Edits to a minibinder against a PAS domain S-box-containing protein

The site on this PAS domain S-box-containing protein poses a mixed chemical problem. Aromatic and aliphatic side chains that favor burial lie among charged groups and exposed backbone, which need polar partners if water is displaced. A 94-residue minibinder meets this surface mainly with its strands and loops. All structures and binding effects here are predicted, and none is measured.

The target sequence: MNESTLELFEDLDIKVLLRVLDNLPCDVSFVDKDDNVVYFNLPREGRTFARTKLDIGRKVQKCHPPKSLHLVQKILDDFRAKKRKSADFWINFEGRFLYIRYFPVYDENGDYYGTLEVMQDVKEIQKLQGEKRLLDDENSAE

The starting binder: DENYIIVRLNGYEIDFVALQKEYGGDGYSAAVALRNEDGDVVRKAYAFLDGDEIYVSLDEPDEDVELDLDDDELEELLRDAFEEALEEYERRRR

At the outset, the binder's loop from Gln20 to Tyr23 lies against target Phe49 and Phe93. Its second and third strands cover target Leu54, and its fourth runs along target Arg58 and Cys63 to Pro65. Each round edits the current lead, initially this starting design.

In the first round, valine in place of Glu22 and threonine in place of Phe48 are evaluated, and the result is a looser predicted binder than the current lead. The phenylalanine covers target Cys63, His64 and Pro65, whereas the short threonine keeps no steady contact. Valine only grazes target Phe49, where glutamate packs. Lost packing is a likely cause, though the two edits cannot be separated. Neither is kept.

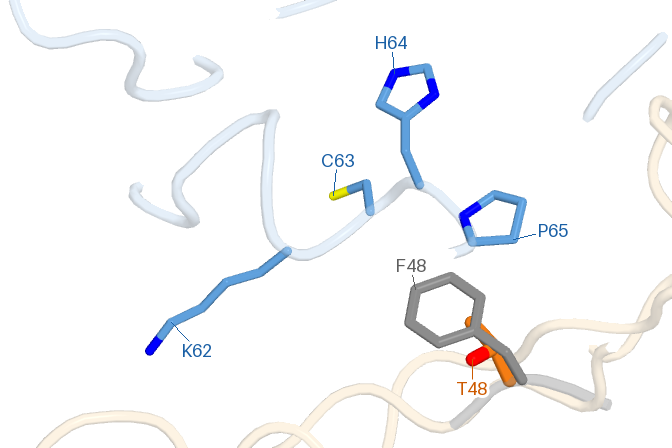
Threonine in place of binder Phe48 near target Cys63, His64 and Pro65, with the old side chain gray, the new one orange and target residues blue. Dashes in these pictures mark polar contacts in a single prediction; some don't hold up in repeat predictions, and the text doesn't count them.

According to the prediction, the variant with glutamate in place of Lys21 and arginine in place of Lys44 binds worse than the current lead. A salt bridge from position 21 to target Glu94 becomes a close approach of negative charges. Arginine also only brushes target Leu54, against which Lys44 rests. Either change could contribute, and both lysines stay.

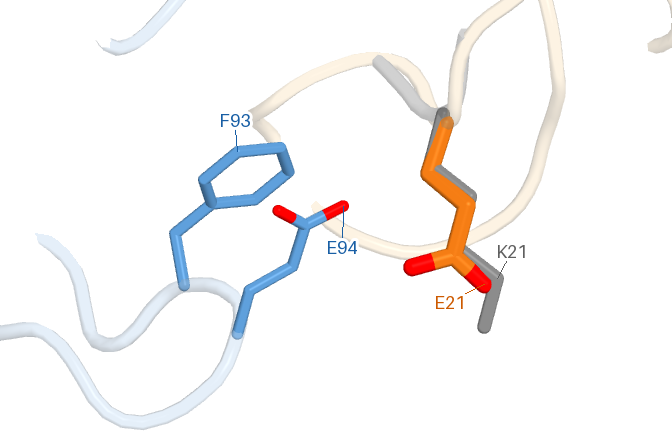
Glutamate in place of binder Lys21, with target Phe93 and Glu94.

Phenylalanine in place of Gly24, with glycine in place of Ser57, yields a binder expected to grip the target more firmly than the current lead. Gly24 hardly touches target Ile91, while the new ring packs against target His64 and Phe89. Position 57 makes little contact either way. Binder Lys44 gains hydrogen bonds to the target backbone at Leu54 and Ile56, and Lys21 loses its salt bridge. Added aromatic burial is a plausible explanation, but neither edit is tested alone. Both carry forward.

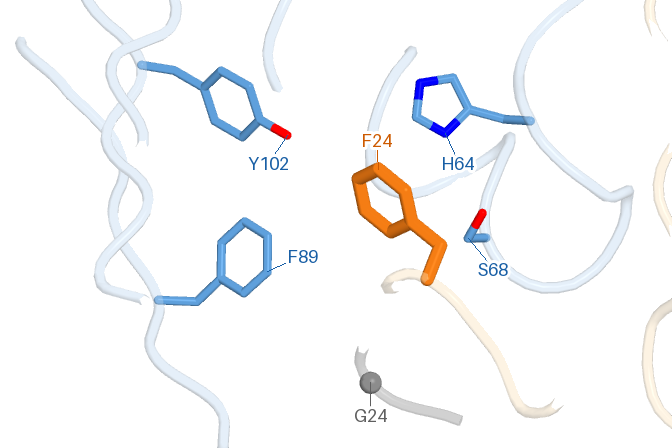
Phenylalanine in place of binder Gly24, with the old binder laid onto the new pose, near target His64, Ser68, Phe89 and Tyr102.

Next under evaluation is methionine in place of Phe48, and the result is a tighter predicted binder than the current lead. In the lead, the ring reaches target His64 and Pro65. Methionine holds both and picks up Cys63, although binder Lys44 loses its hydrogen bond to the target's Leu54 backbone. A flexible nonpolar chain may follow this surface more closely than a rigid ring. Met48 is kept.

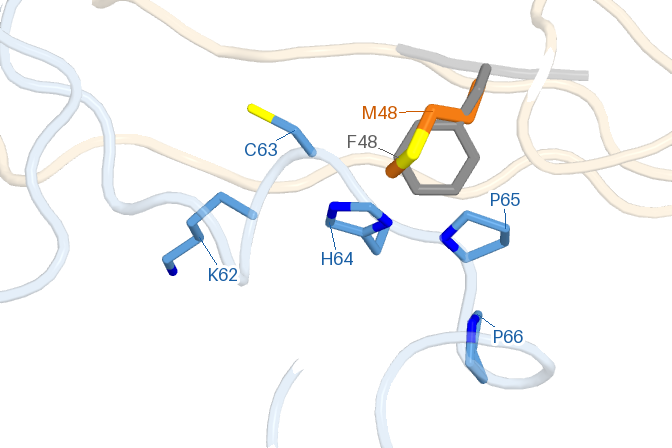
Methionine in place of binder Phe48, with target Lys62 through Pro66.

The prediction has the variant with glutamate in place of Lys21, this time alone, binding worse than the current lead. Both side chains lie against target Phe93 and Glu94, but glutamate brings a negative charge close to Glu94. The lead already lacks the salt bridge here, so repulsion is the likelier cost. Lys21 remains.

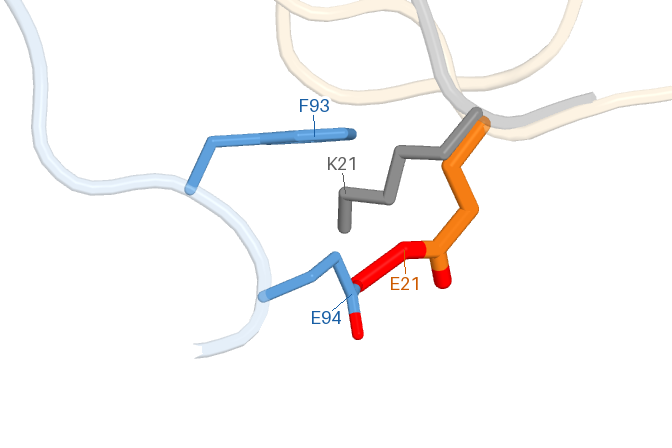
Glutamate in place of binder Lys21, beside target Phe93 and Glu94.

Tryptophan in place of Tyr46 gives a binder modelled to grip less firmly than the current lead. Tyrosine lies against target Arg58 and Cys63, while tryptophan keeps Arg58 and trades Cys63 for Lys62. The backbone hydrogen bond from binder Leu58 to target Lys62 disappears, despite new packing elsewhere on target Pro65 and Pro66. The larger ring seems to fit this spot less well, and it is dropped.

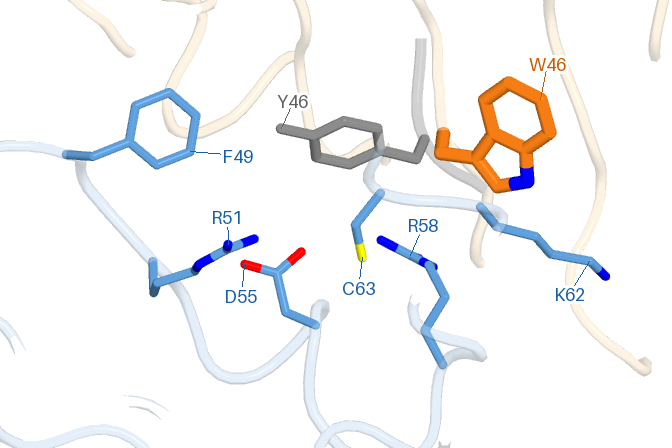
Tryptophan in place of binder Tyr46, with target Arg58, Lys62 and Cys63 among the residues drawn.

Tyrosine in place of Val17 and arginine in place of Lys21 are evaluated together, and the predicted binding is looser than the current lead's. Arginine forms a salt bridge with target Glu94. Tyrosine, however, keeps only Leu54 of the target's Thr52 and Leu54 that valine covers, and binder Ala33 loses Leu54. The bulky ring may disturb a close fit by more than the salt bridge repays. The lead is unchanged.

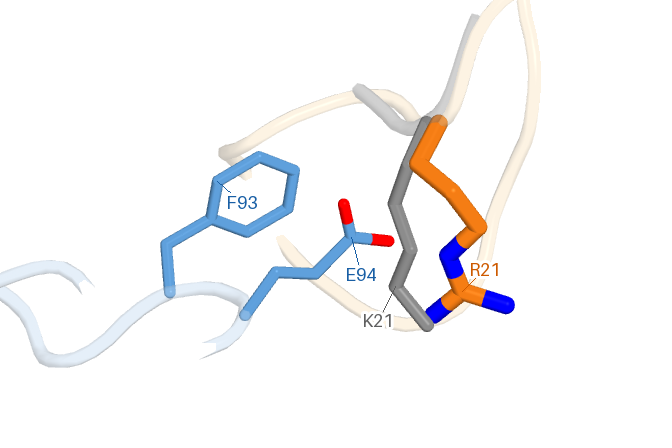
Arginine in place of binder Lys21, with target Phe93 and Glu94.

By the prediction, the variant with glutamine in place of Leu58 binds worse than the current lead. The backbone hydrogen bond to target Lys62 survives, and binder Tyr23 gains packing on target Ile91, so the contacts do not explain the result. Leucine stays.

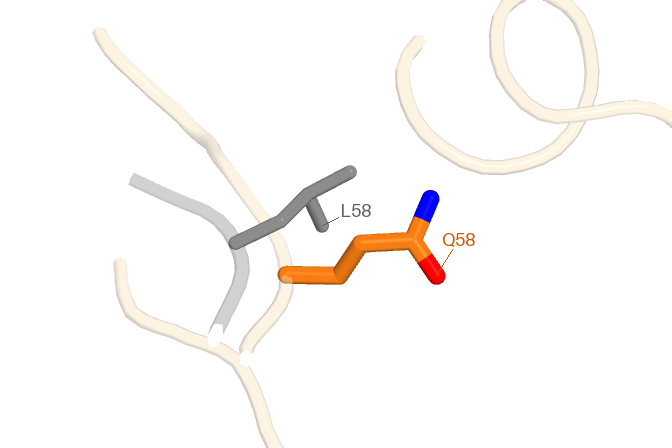
Glutamine in place of binder Leu58, with no target residue near enough to be drawn.

Arginine in place of Val17, with glutamate in place of Asp59, yields a binder expected to grip far less firmly than the current lead. Glutamate preserves the packing and salt bridge with target Arg58, while arginine, like tyrosine before it, loses target Thr52. Binder Tyr23 gains target Ile91 but loses Met119 and its hydrogen bond to Glu117, and binder Phe24 leaves target His64. A long side chain at position 17 may shift the nearby loop, though that edit is not isolated. Both are discarded.

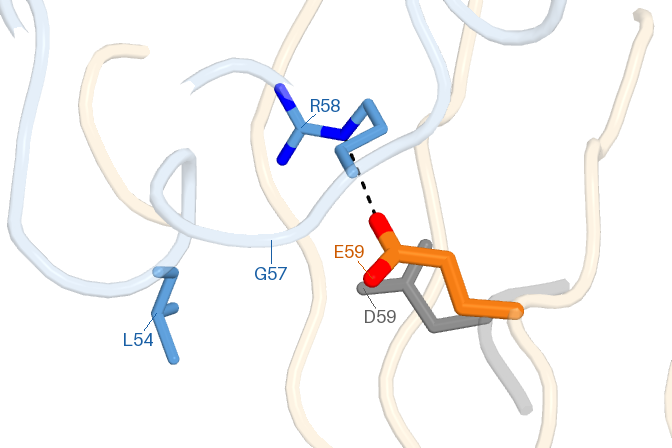
Glutamate in place of binder Asp59, with target Leu54, Gly57 and Arg58.

The evaluation turns to valine in place of Gln20 and tryptophan in place of Tyr46, and the result is a far looser predicted binder than the current lead. Valine still touches target Phe49 and Ala50, but its side chain cannot replace glutamine's hydrogen bond to the Ala50 backbone. Tryptophan again trades target Cys63 for Lys62 and the bond from binder Leu58 is lost, while binder Ala33 and Met48 also shed packing. The drop exceeds that of tryptophan alone, suggesting that valine adds a cost. Neither is kept.

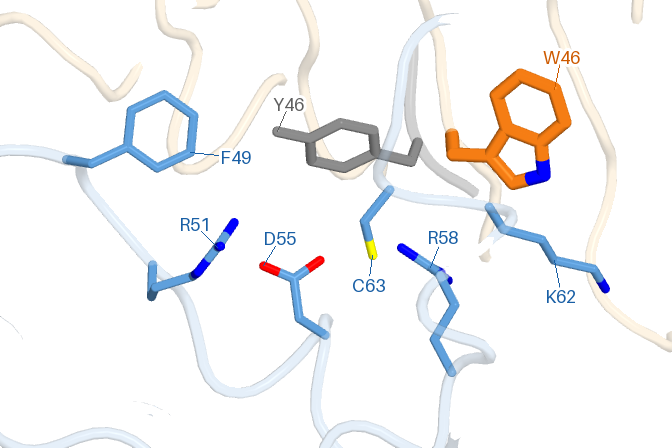
Tryptophan in place of binder Tyr46, near target Phe49, Arg58, Lys62 and Cys63.

According to the prediction, the variant with aspartate in place of Tyr46 binds far worse than the current lead. No reliable bound arrangement emerges, so new contacts cannot be read. An acid might seem suited to target Arg58, but aspartate lacks the ring that spans Arg58 and Cys63. Together with the tryptophan result, this suggests that size and shape matter here. Tyr46 stays.

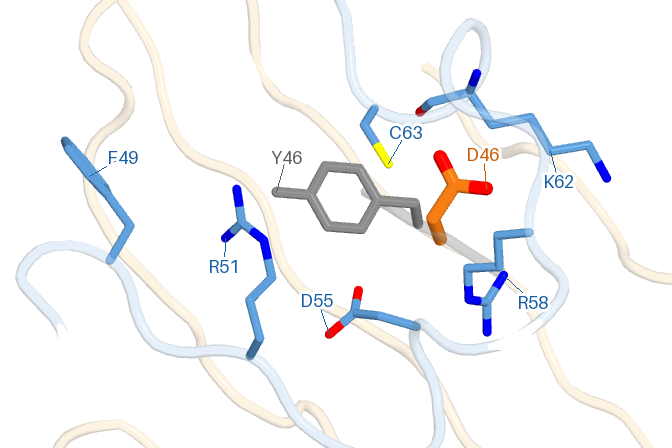
Aspartate in place of binder Tyr46, with target Arg51, Asp55, Arg58 and Cys63 among the residues drawn.

Proline in place of Lys21, with methionine in place of Glu22, gives a binder modelled to grip more firmly than the current lead. Proline retains the packing on target Phe93 and Glu94. Methionine only skims target Phe49, Pro65 and Phe93, giving up glutamate's closer contact with Phe49, but binder Phe24 now settles against Phe49 and Pro65. Proline may stiffen the loop in a useful shape, or removing the acid may favor this nonpolar patch. The credit cannot be divided, and both edits carry forward.

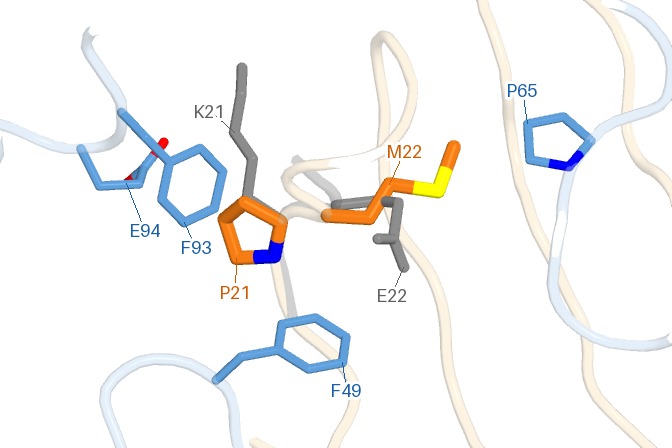
Proline and methionine in place of binder Lys21 and Glu22, with target Phe49, Pro65, Phe93 and Glu94.

Proline in place of Tyr23 and aspartate in place of Ala31 come under evaluation, and the result is a looser predicted binder than the current lead. Proline keeps target Phe49 and Phe93 but loses Met119 and the hydrogen bond to Glu117. Aspartate gains a hydrogen bond to target Thr52 and a salt bridge with Arg58, yet sits close to the like-charged Asp55. Binder Phe24 exchanges target Phe49 and Pro65 for Phe89, and binder Ala33 leaves target Leu54. The new polar contacts apparently do not cover these costs, and the lead stands.

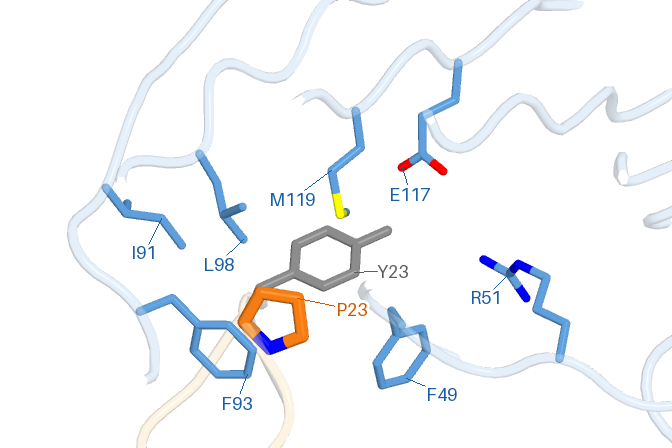
Proline in place of binder Tyr23, with target Phe49, Phe93, Glu117 and Met119 among the residues drawn.

The prediction has the variant with valine in place of Gln20, now alone, binding far worse than the current lead. Valine touches only target Phe49, losing both the packing on Ala50 and the hydrogen bond to its backbone. With no other edit involved, this points to glutamine's reach and amide group as an anchor for the loop. Gln20 remains.

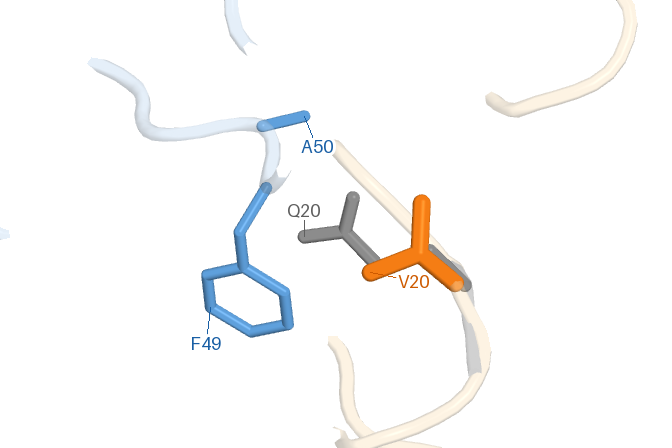
Valine in place of binder Gln20, with target Phe49 and Ala50.

Alanine in place of Pro21, with histidine in place of Asp59, yields a binder expected to grip less firmly than the current lead. Alanine keeps target Phe93 but not Glu94. Histidine rests against target Arg58 without aspartate's salt bridge, and binder Leu58 loses its backbone bond to target Lys62. Either a more flexible loop or the missing charge pair could be responsible. Both edits are dropped.

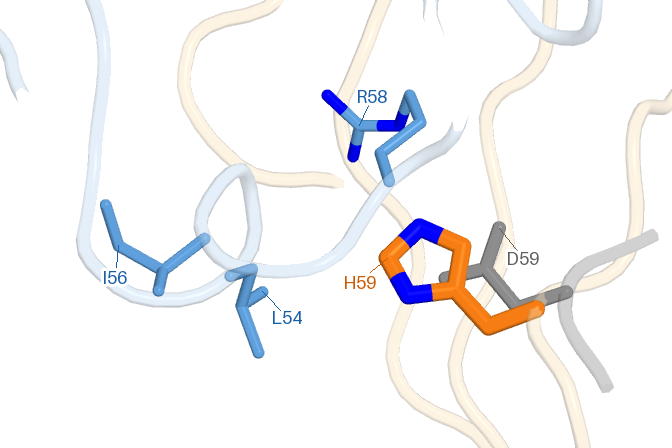
Histidine in place of binder Asp59, with target Leu54, Ile56 and Arg58.

It is lysine in place of Val32 that is evaluated next, and the result is a far looser predicted binder than the current lead. Valine scarcely touches target Leu54, and the variant has no dependable pose, so contacts offer little explanation. Side chains alternate along a strand, and binder Ala31 and Ala33 face the target, so Val32 probably points into the binder's core, where a charge could upset the fold. Valine stays.

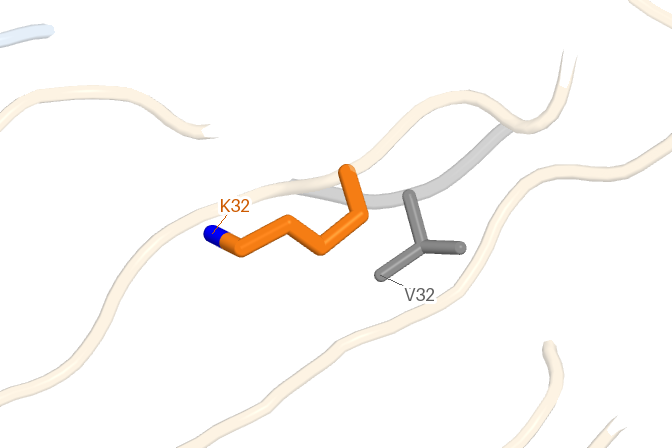
Lysine in place of binder Val32, with no target residue within drawing range.

By the prediction, the variant with isoleucine in place of Ala45 and methionine in place of Asp50 binds far worse than the current lead. Methionine packs on target Pro65 as aspartate does. Position 45 loses its backbone hydrogen bond to target Arg58, and binder Phe24 leaves target Phe49. The branched isoleucine may displace the strand, although the pairing leaves this uncertain. Neither edit is kept.

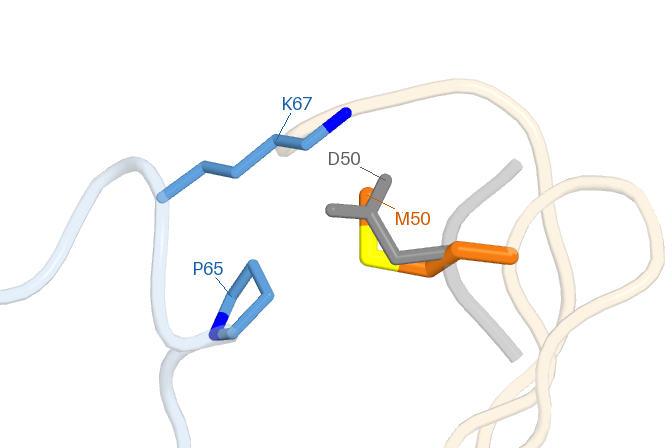
Methionine in place of binder Asp50, with target Pro65 and Lys67.

Phenylalanine in place of Tyr46, with lysine in place of Met48, gives a binder modelled to grip far less firmly than the current lead. Phenylalanine keeps target Arg58 and Cys63 and adds Lys62. Lysine replaces methionine's packing on target Cys63, His64 and Pro65 with hydrogen bonds to the backbone of Lys62 and His64. Binder Phe24 also loses target Phe49, and binder Asp59 no longer packs on target Arg58. Putting a charge on a nonpolar patch is a plausible cause, but the missing tyrosine hydroxyl may also matter. The lead is retained.

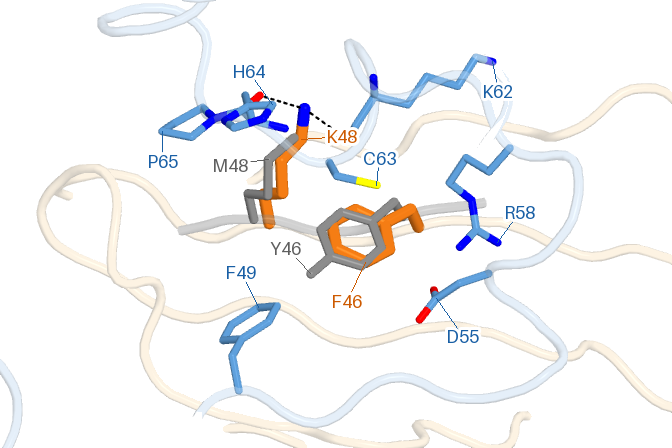
Phenylalanine and lysine in place of binder Tyr46 and Met48, near target Arg58 and Lys62 through Pro65.

The best design overall is the lead from the twelfth round, carrying Pro21, Met22, Phe24, Met48 and Gly57. It is predicted to bind far better than the starting design, with a confidently modelled interface.

Its sequence: DENYIIVRLNGYEIDFVALQPMYFGDGYSAAVALRNEDGDVVRKAYAMLDGDEIYVGLDEPDEDVELDLDDDELEELLRDAFEEALEEYERRRR

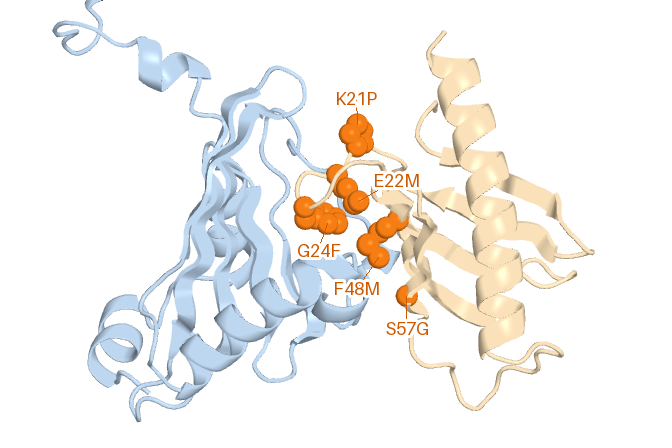
The whole final complex, with the target pale blue, the binder pale orange and the side chains that differ from the start shown as orange spheres.

The predictions favor a binder that combines close nonpolar packing with well-placed polar anchors. The clearest single-edit evidence supports glutamine at binder position 20, bonding to the target's Ala50 backbone, tyrosine at 46 across target Arg58 and Cys63, and methionine at 48 over target Cys63 to Pro65. Paired edits suggest proline at 21, tyrosine at 23 reaching target Met119 and Glu117, and phenylalanine at 24 against target Phe49, His64 and Pro65. They also suggest small side chains at 17 and 31 around target Leu54, alanine at 45 where the backbone bonds to target Arg58, and aspartate at 59 to pair with that arginine.

The predictions disfavor an acid at binder position 21 near target Glu94, valine at 20, and tryptophan or aspartate at 46. Short polar or charged side chains at 48 and bulky ones at 17 also fare poorly, though only in pairs. Binder Val32 and Leu58 are best left nonpolar despite making little side-chain contact with the target. In these models, a new salt bridge or hydrogen bond is a poor trade when it comes with the loss of existing packing.